Student: The target is a UBP-type domain-containing protein from Streptomyces, possibly just one domain of it.

Its sequence: MTLHADPHLALVRPVQPLTPEGCQECLLLGSPWVHLRLCLTCGHVGCCDSSPNKHARRHAAADAHPIVQSFQPGEEWRWCYVHEAFV

The starting minibinder: RKRLSDSILRRRARRAMRRRYRGLSQKQAARRVSAAMRAVGMFASPKAIRNFLNGEPLDGPSVVFIAMHLGVDPYDDRQQ

Predicted complex (target, then binder):
């Protein structure tokens, strides 16, 4: 897997998942998600682009936190929503 | 570098799949792609892959991985 040399990696911080049980916004709404993403800038846990609400992408845009890691067991990849590339 | 649209990537992925998995059904080929994704820690079901190939949206990381796995460059349309 080829990784993008992304300047947004400067925004990554040591974080803990804010809602380890699921997508923060979906839990409040009672809405389903497919897969989860962890914001590596602040710890927001949001639902992926295959989910109805796409909260991870919406959070990344709203807070300018484009770097996520998969929050699925067995997945370790990181992604930049701005560059649409693995980092 | 700009990511190519899902429409372009879908069309090129369909073509690449037919060449790479000649003799297999789309369902069988999708199972091969799903297994390749799982081997590198990315999970997309064969059904999700088939749905993408048939016009449905799919998660951006999955689309990019599928394209790259099939030898399709997801970021550049300049090499036609």
């Amino acid at each position: 897997m080829t990784l993008h040399a992304d300047p947004h990696l400067a925004l990554v911080r040591p974080v803990q998942p804010l809602t380890p049980e699921g997508c923060q916004e979906c839990l409040l709404l009672g809405s389903p998600w497919v897969h989860l993403r962890l914001c590596l800038t602040c710890g927001h846990v949001g639902c992926c682009d295959s989910s109805p609400n796409k909260h991870a992408r919406r959070h990344a845009a709203a807070d300018a936190h484009p770097i996520v890691q998969s929050f699925q067991p067995g997945e370790e990849w990181r992604w930049c929503y701005v560059h649409e590339a693995f980092v | 570098r700009k990511r190519l649209s899902d429409s372009i990537l879908r069309r090129r992925a369909r073509r690449a799949m037919r060449r790479r998995y000649r003799g297999l059904s789309q369902k069988q080929a999708a199972r091969r792609v799903s297994a390749a994704m799982r081997a590198v820690g990315m999970f997309a079901s064969p059904k999700a892959i088939r749905n993408f190939l048939n016009g449905e949206p799919l998660d951006g990381p999955s689309v990019v991985f599928i394209a790259m796995h099939l030898g399709v460059d997801p970021y550049d349309d300049r090499q036609q």

What is the site like?

Tutor: The target's strands present aromatic Trp77, Trp79 and Phe86, along with Arg37 and Glu84. Nearby loops supply Gly74, Glu75, Glu76 and Asp49. All structures and effects here are computed, and none is confirmed by experiment.

Student: Does G41R/S62Y give better affinity than the starting design has?

Tutor: Yes, better predicted affinity, so it becomes the incumbent. Binder Gly41 only grazed the target, while Arg41 forms a salt bridge with target Glu76 and hydrogen-bonds to Gly74's backbone. Binder Ser62 had no lasting contact, while Tyr62 lies against target Glu75 and Trp77 and hydrogen-bonds to Glu75. Either longer side chain could explain the gain.

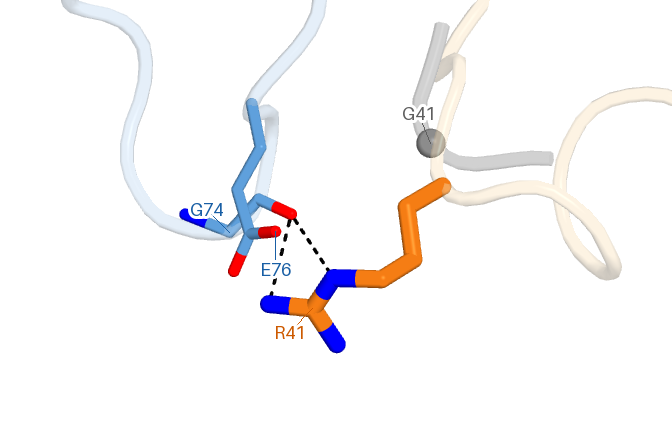
G41R beside target Gly74 and Glu76, with the old side chain gray, the new one orange and target residues blue. Here and below, any dashes link polar atoms that lie close in one sampled model; the description keeps to bonds found in a majority of the models.

Student: Does R22K/V72I make it a weaker binder?

Tutor: Not weaker, just equivalent in the prediction, and the incumbent stays. Both are conservative loop substitutions, and neither position holds a contact with the target before or after.

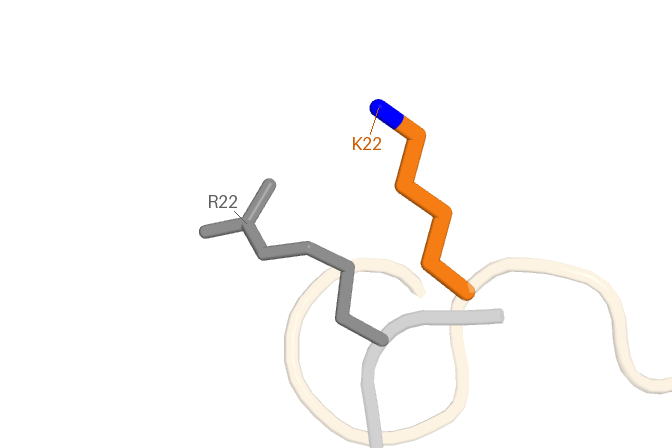
R22K, with no target residue near enough to draw.

Student: Estimate whether Y62Q/Y75K improves, impairs or maintains binding.

Tutor: It likely impairs it. On binder helix 4, Gln62 merely brushes target His35, giving up tyrosine's hydrogen bond and packing. Binder Tyr75 bonded to target Glu84's backbone, and Lys75 bonds to His83's instead. New contacts elsewhere apparently cannot make up for the two tyrosines.

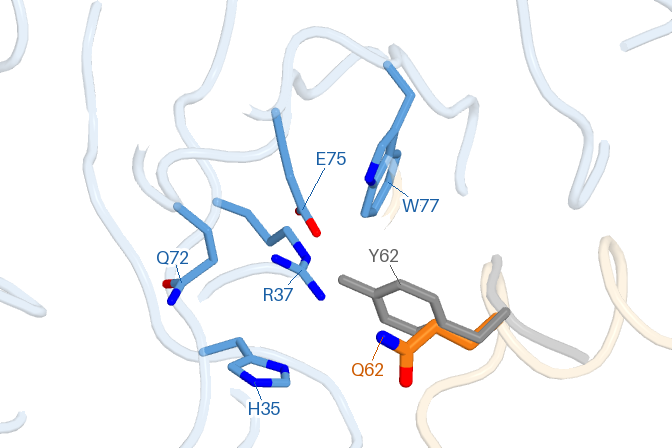
Y62Q among target His35, Arg37, Glu75 and Trp77.

Student: Say whether R41H/P61V raises binding.

Tutor: It doesn't; it lowers predicted binding sharply. Binder His41 loses arginine's salt bridge and hydrogen bond. On helix 4, Val61 meets target Trp77, Trp79 and Phe86 as proline did, but neighboring Tyr62 loses its contacts. Replacing the rigid proline may shift the helix, though either substitution could be responsible.

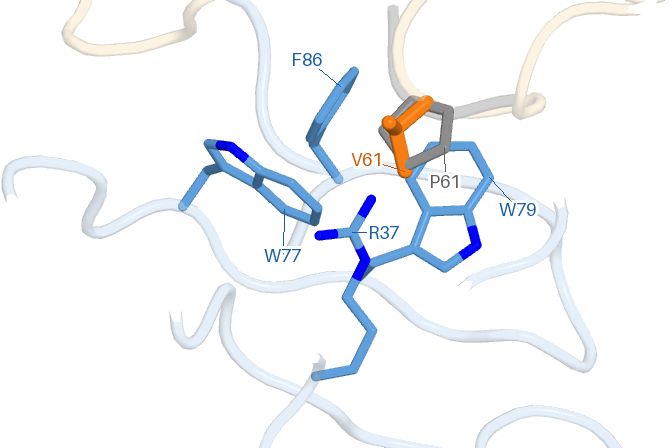
P61V against target Arg37, Trp77, Trp79 and Phe86.

Student: Is it true that R1G/R3N/P61Y would leave binding unaffected?

Tutor: No, predicted binding drops steeply, and the binder cannot be placed with confidence. Binder Arg1 hardly reached the target, but Arg3 paired with target Glu84, and neutral asparagine cannot form that salt bridge. Tyrosine may also be too bulky for Pro61's seat among the target's aromatics. Without a reliable structure, both remain guesses.

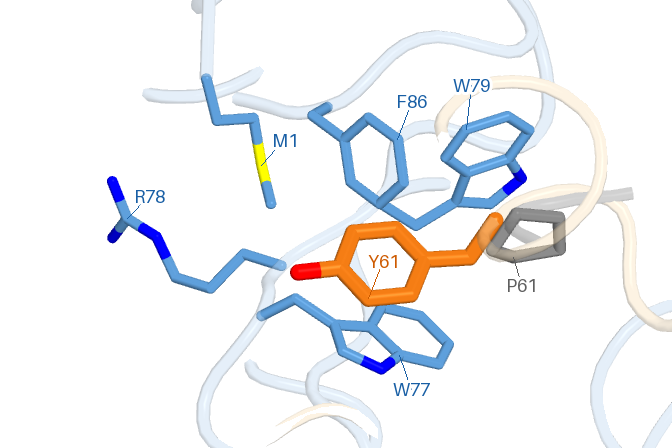
P61Y laid onto the incumbent's pose, near target Trp77, Trp79 and Phe86.

Student: Does R41H/F43L/D77P cost us anything in binding?

Tutor: No, it gains predicted binding and becomes the incumbent. Binder His41 trades the salt bridge for packing against target Glu75 and Glu76 and a backbone-to-backbone hydrogen bond with Glu76. Binder Leu43 keeps phenylalanine's contacts with target Gly74 and Glu75, although Tyr62 leaves target Trp77. Binder position 77 stays off the interface. The two loops may fit together better, but no single substitution earns the credit. Histidine's success here does point suspicion at P61V in the earlier loss.

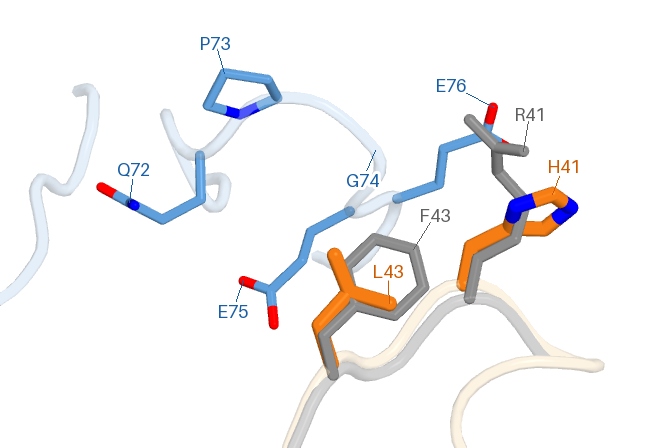
R41H and F43L along target Gly74, Glu75 and Glu76.

Student: Does L43E/Y75W give better affinity than the incumbent has?

Tutor: No, far poorer predicted affinity. Binder Glu43 keeps the backbone bond to target Glu75 but loses Gly74, and it brings a negative charge to an acidic loop. Binder Trp75 rests on target Ala85 without tyrosine's bond to Glu84's backbone. Both could hurt.

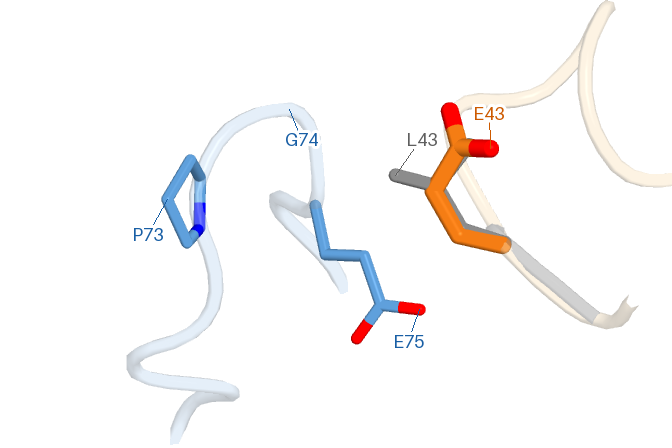
L43E beside target Pro73, Gly74 and Glu75.

Student: Does F65I/M68H weaken the binder?

Tutor: Yes, it is predicted to be weaker. On helix 4, Ile65 still meets target Met1 and Phe86, but His68 drops methionine's contact with Phe86. Binder His41 also loses its backbone bond. Thinner hydrophobic cover over target Phe86 is a plausible cause.

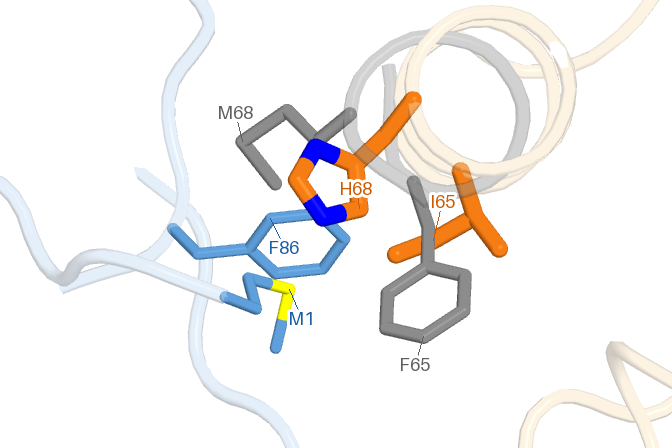
F65I and M68H near target Met1 and Phe86.

Student: Would H41F/F65W improve, impair or maintain binding?

Tutor: It likely maintains it, so the incumbent stays. Binder Phe41 reproduces histidine's packing and backbone bond, suggesting that the ring needn't be polar. Binder Trp65 covers target Met1 and Phe86 as phenylalanine did, so there seems to be room for a larger aromatic.

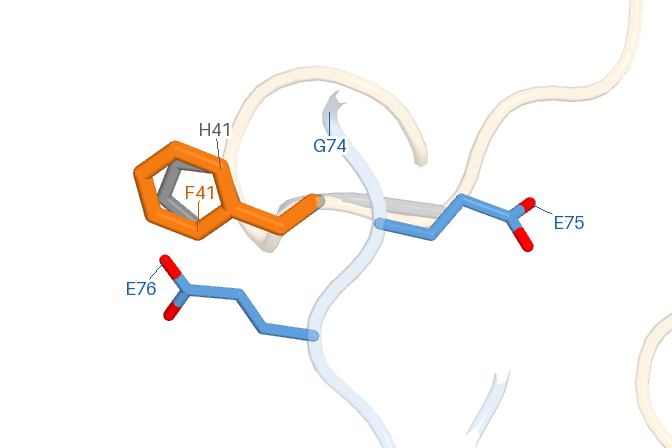
H41F beside target Gly74, Glu75 and Glu76.

Student: Does R3K/V64T raise binding?

Tutor: It doesn't; predicted binding is flat, and the incumbent stands. Binder Lys3 touches target Glu84 without arginine's salt bridge, so that bridge looks dispensable. On helix 4, Thr64 resembles valine in shape and keeps its contacts with target Trp79 and Phe86.

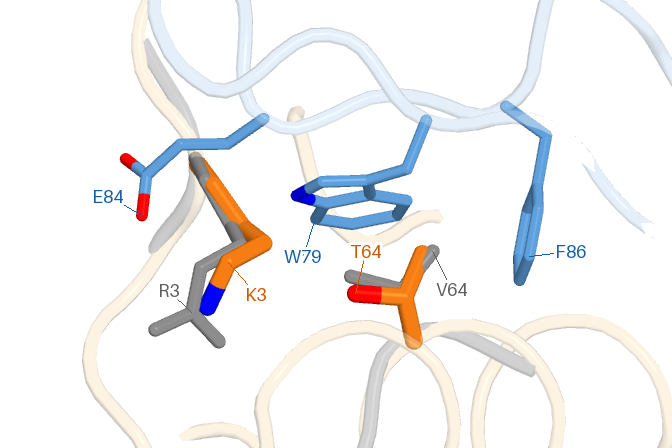
V64T and R3K with target Trp79, Glu84 and Phe86.

Student: Would R1P/L43H/Y62I leave binding unaffected?

Tutor: No, binding is expected to drop. Binder position 1 had little contact to lose. Binder His43 adds a hydrogen bond to target Glu75 but leaves Gly74, Ile62 loses tyrosine's hold on Glu75, and His41 loses its contacts too. The grip on the target's acidic loop appears to loosen overall.

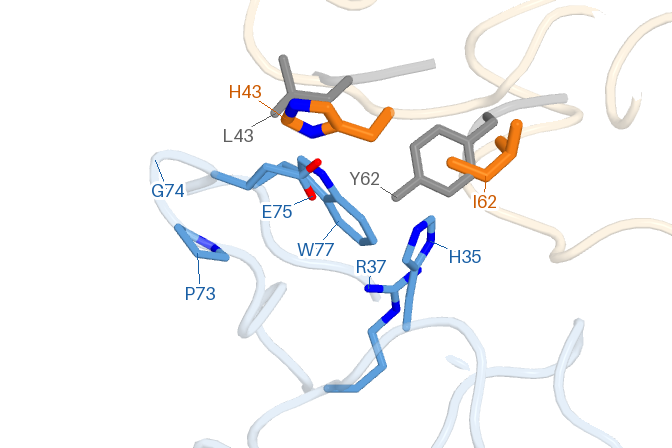
L43H and Y62I around target Gly74, Glu75 and Trp77.

Student: Does V40I/Y62F/V64E cost any binding?

Tutor: Yes, much predicted binding is lost, and no dependable pose emerges. Binder Val40, on helix 2, only skimmed target Glu76. Phe62 lacks the hydroxyl for bonding to target Glu75, and Glu64 would put a charge where valine met target Trp79 and Phe86. Those are the likelier causes, judging from the old contacts alone.

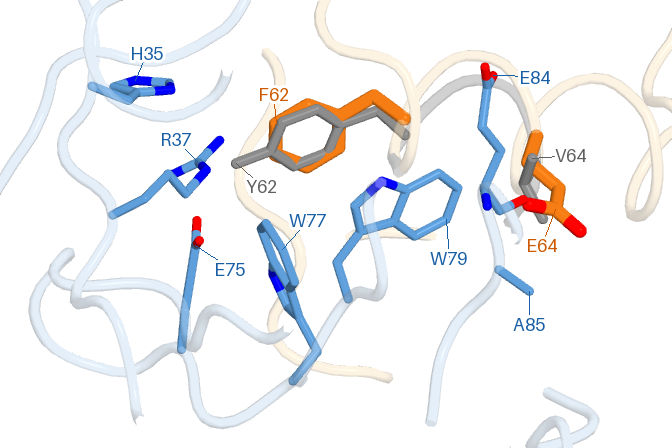
Y62F and V64E near target Glu75, Trp77 and Trp79.

Student: Does R1F/L58H give better affinity?

Tutor: No, the computed affinity is far poorer. Binder Phe1 gains packing on target His4 and Ala85, and His58 grazes target Ser50 as leucine did. Binder Met68 leaves target Phe86, but that also happened harmlessly in other trials. The contacts don't explain this loss.

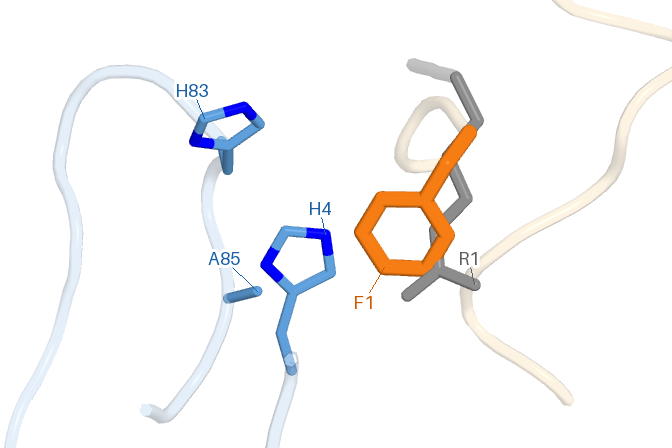
R1F near target His4, His83 and Ala85.

Student: Does H41R/Y62R/F65Y make it a weaker binder?

Tutor: Yes, much weaker in the prediction. Binder Arg41 regains its salt bridge with target Glu76 but gives up the backbone bond to it. Binder Arg62 bonds to target His35 in place of Glu75, while Tyr65 keeps phenylalanine's partners. Arg41 has served in an incumbent before, so I suspect the loss of Tyr62 more.

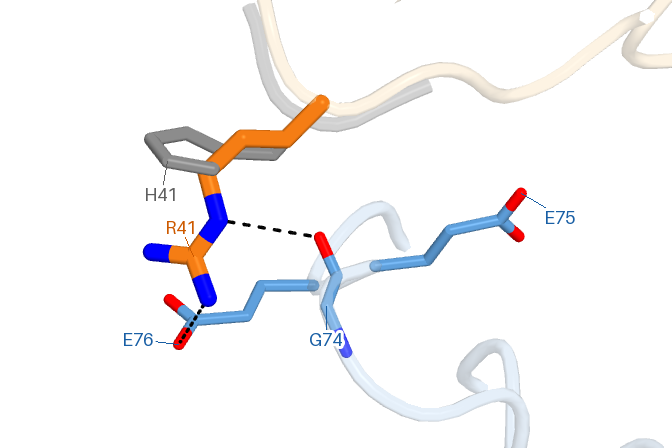
H41R beside target Gly74, Glu75 and Glu76.

Student: What is your estimate for binding with M42V/P61E?

Tutor: It is likely impaired. In the binder's loop, Met42 spanned target Met1, Trp77 and Phe86, whereas the shorter valine reaches only Trp77. Binder Glu61 gains a salt bridge with target Arg37 but sets a charge against the aromatic patch. The bridge apparently doesn't offset the other changes.

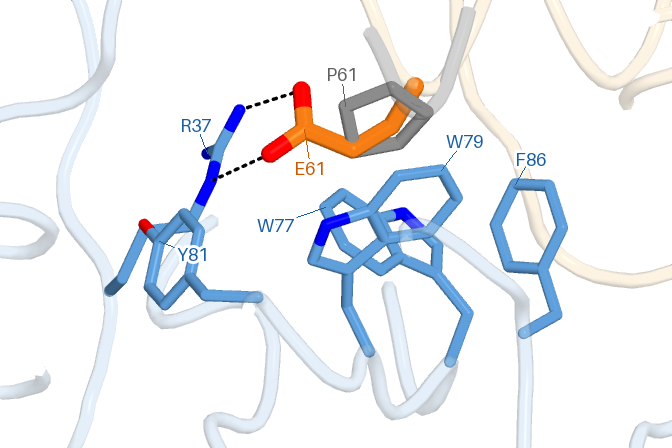
P61E among target Arg37, Trp77, Trp79 and Phe86.

Student: Say whether R3K/L43N/P61V raises binding.

Tutor: It doesn't; predicted binding falls a long way. Binder Lys3 again lacks the salt bridge, which was tolerated before. Binder Asn43 hydrogen-bonds to target Glu75 but loses leucine's packing, and His41 lets go of target Glu76. Binder Val61 keeps proline's partners, yet both trials containing it fare badly. Positions 43 and 61 are the main suspects.

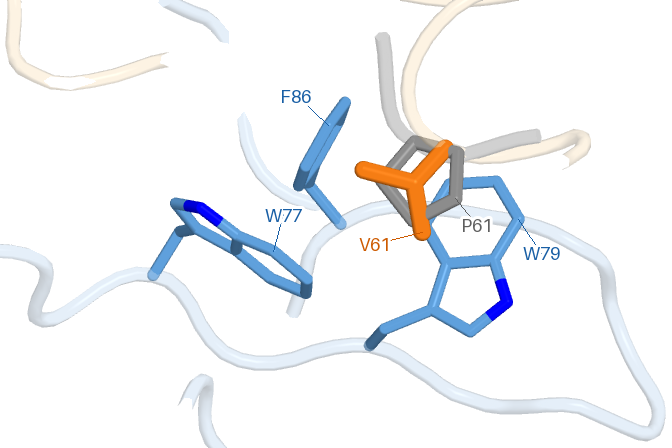
P61V against target Trp77, Trp79 and Phe86.

Student: Which design is best overall?

Tutor: The incumbent, carrying G41H/F43L/S62Y/D77P. It has a confidently modelled interface and is predicted to bind far better than the start.

Its sequence: RKRLSDSILRRRARRAMRRRYRGLSQKQAARRVSAAMRAVHMLASPKAIRNFLNGEPLDGPYVVFIAMHLGVDPYDPRQQ

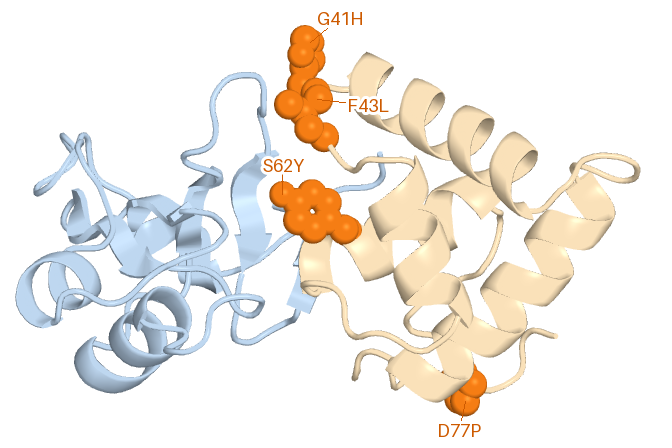
The whole final complex, with the target pale blue, the binder pale orange and side chains that differ from the start as orange spheres.

Student: What does this target want from a binder?

Tutor: The predictions favor hydrophobic cover over target Trp77, Trp79 and Phe86, supplied by binder Met42, Pro61, Val64, Phe65 and Met68. Position 61 does best as proline, 64 accepts a small branched side chain, and 65 accepts tryptophan.

Along the target's acidic loop, they favor histidine or phenylalanine at binder position 41 and leucine at 43, both making backbone hydrogen bonds, with Tyr62 bonding to target Glu75. At the edges, binder Asp59 pairs with target Arg37, Tyr75 bonds to target Glu84's backbone, and position 3 takes arginine or lysine.

Avoid charges against the aromatic patch, polar side chains at binder position 43, and replacing Pro61, Tyr62 or Tyr75. Every such variant is predicted to bind worse, although each carries other substitutions, so the blame on any one position is an inference.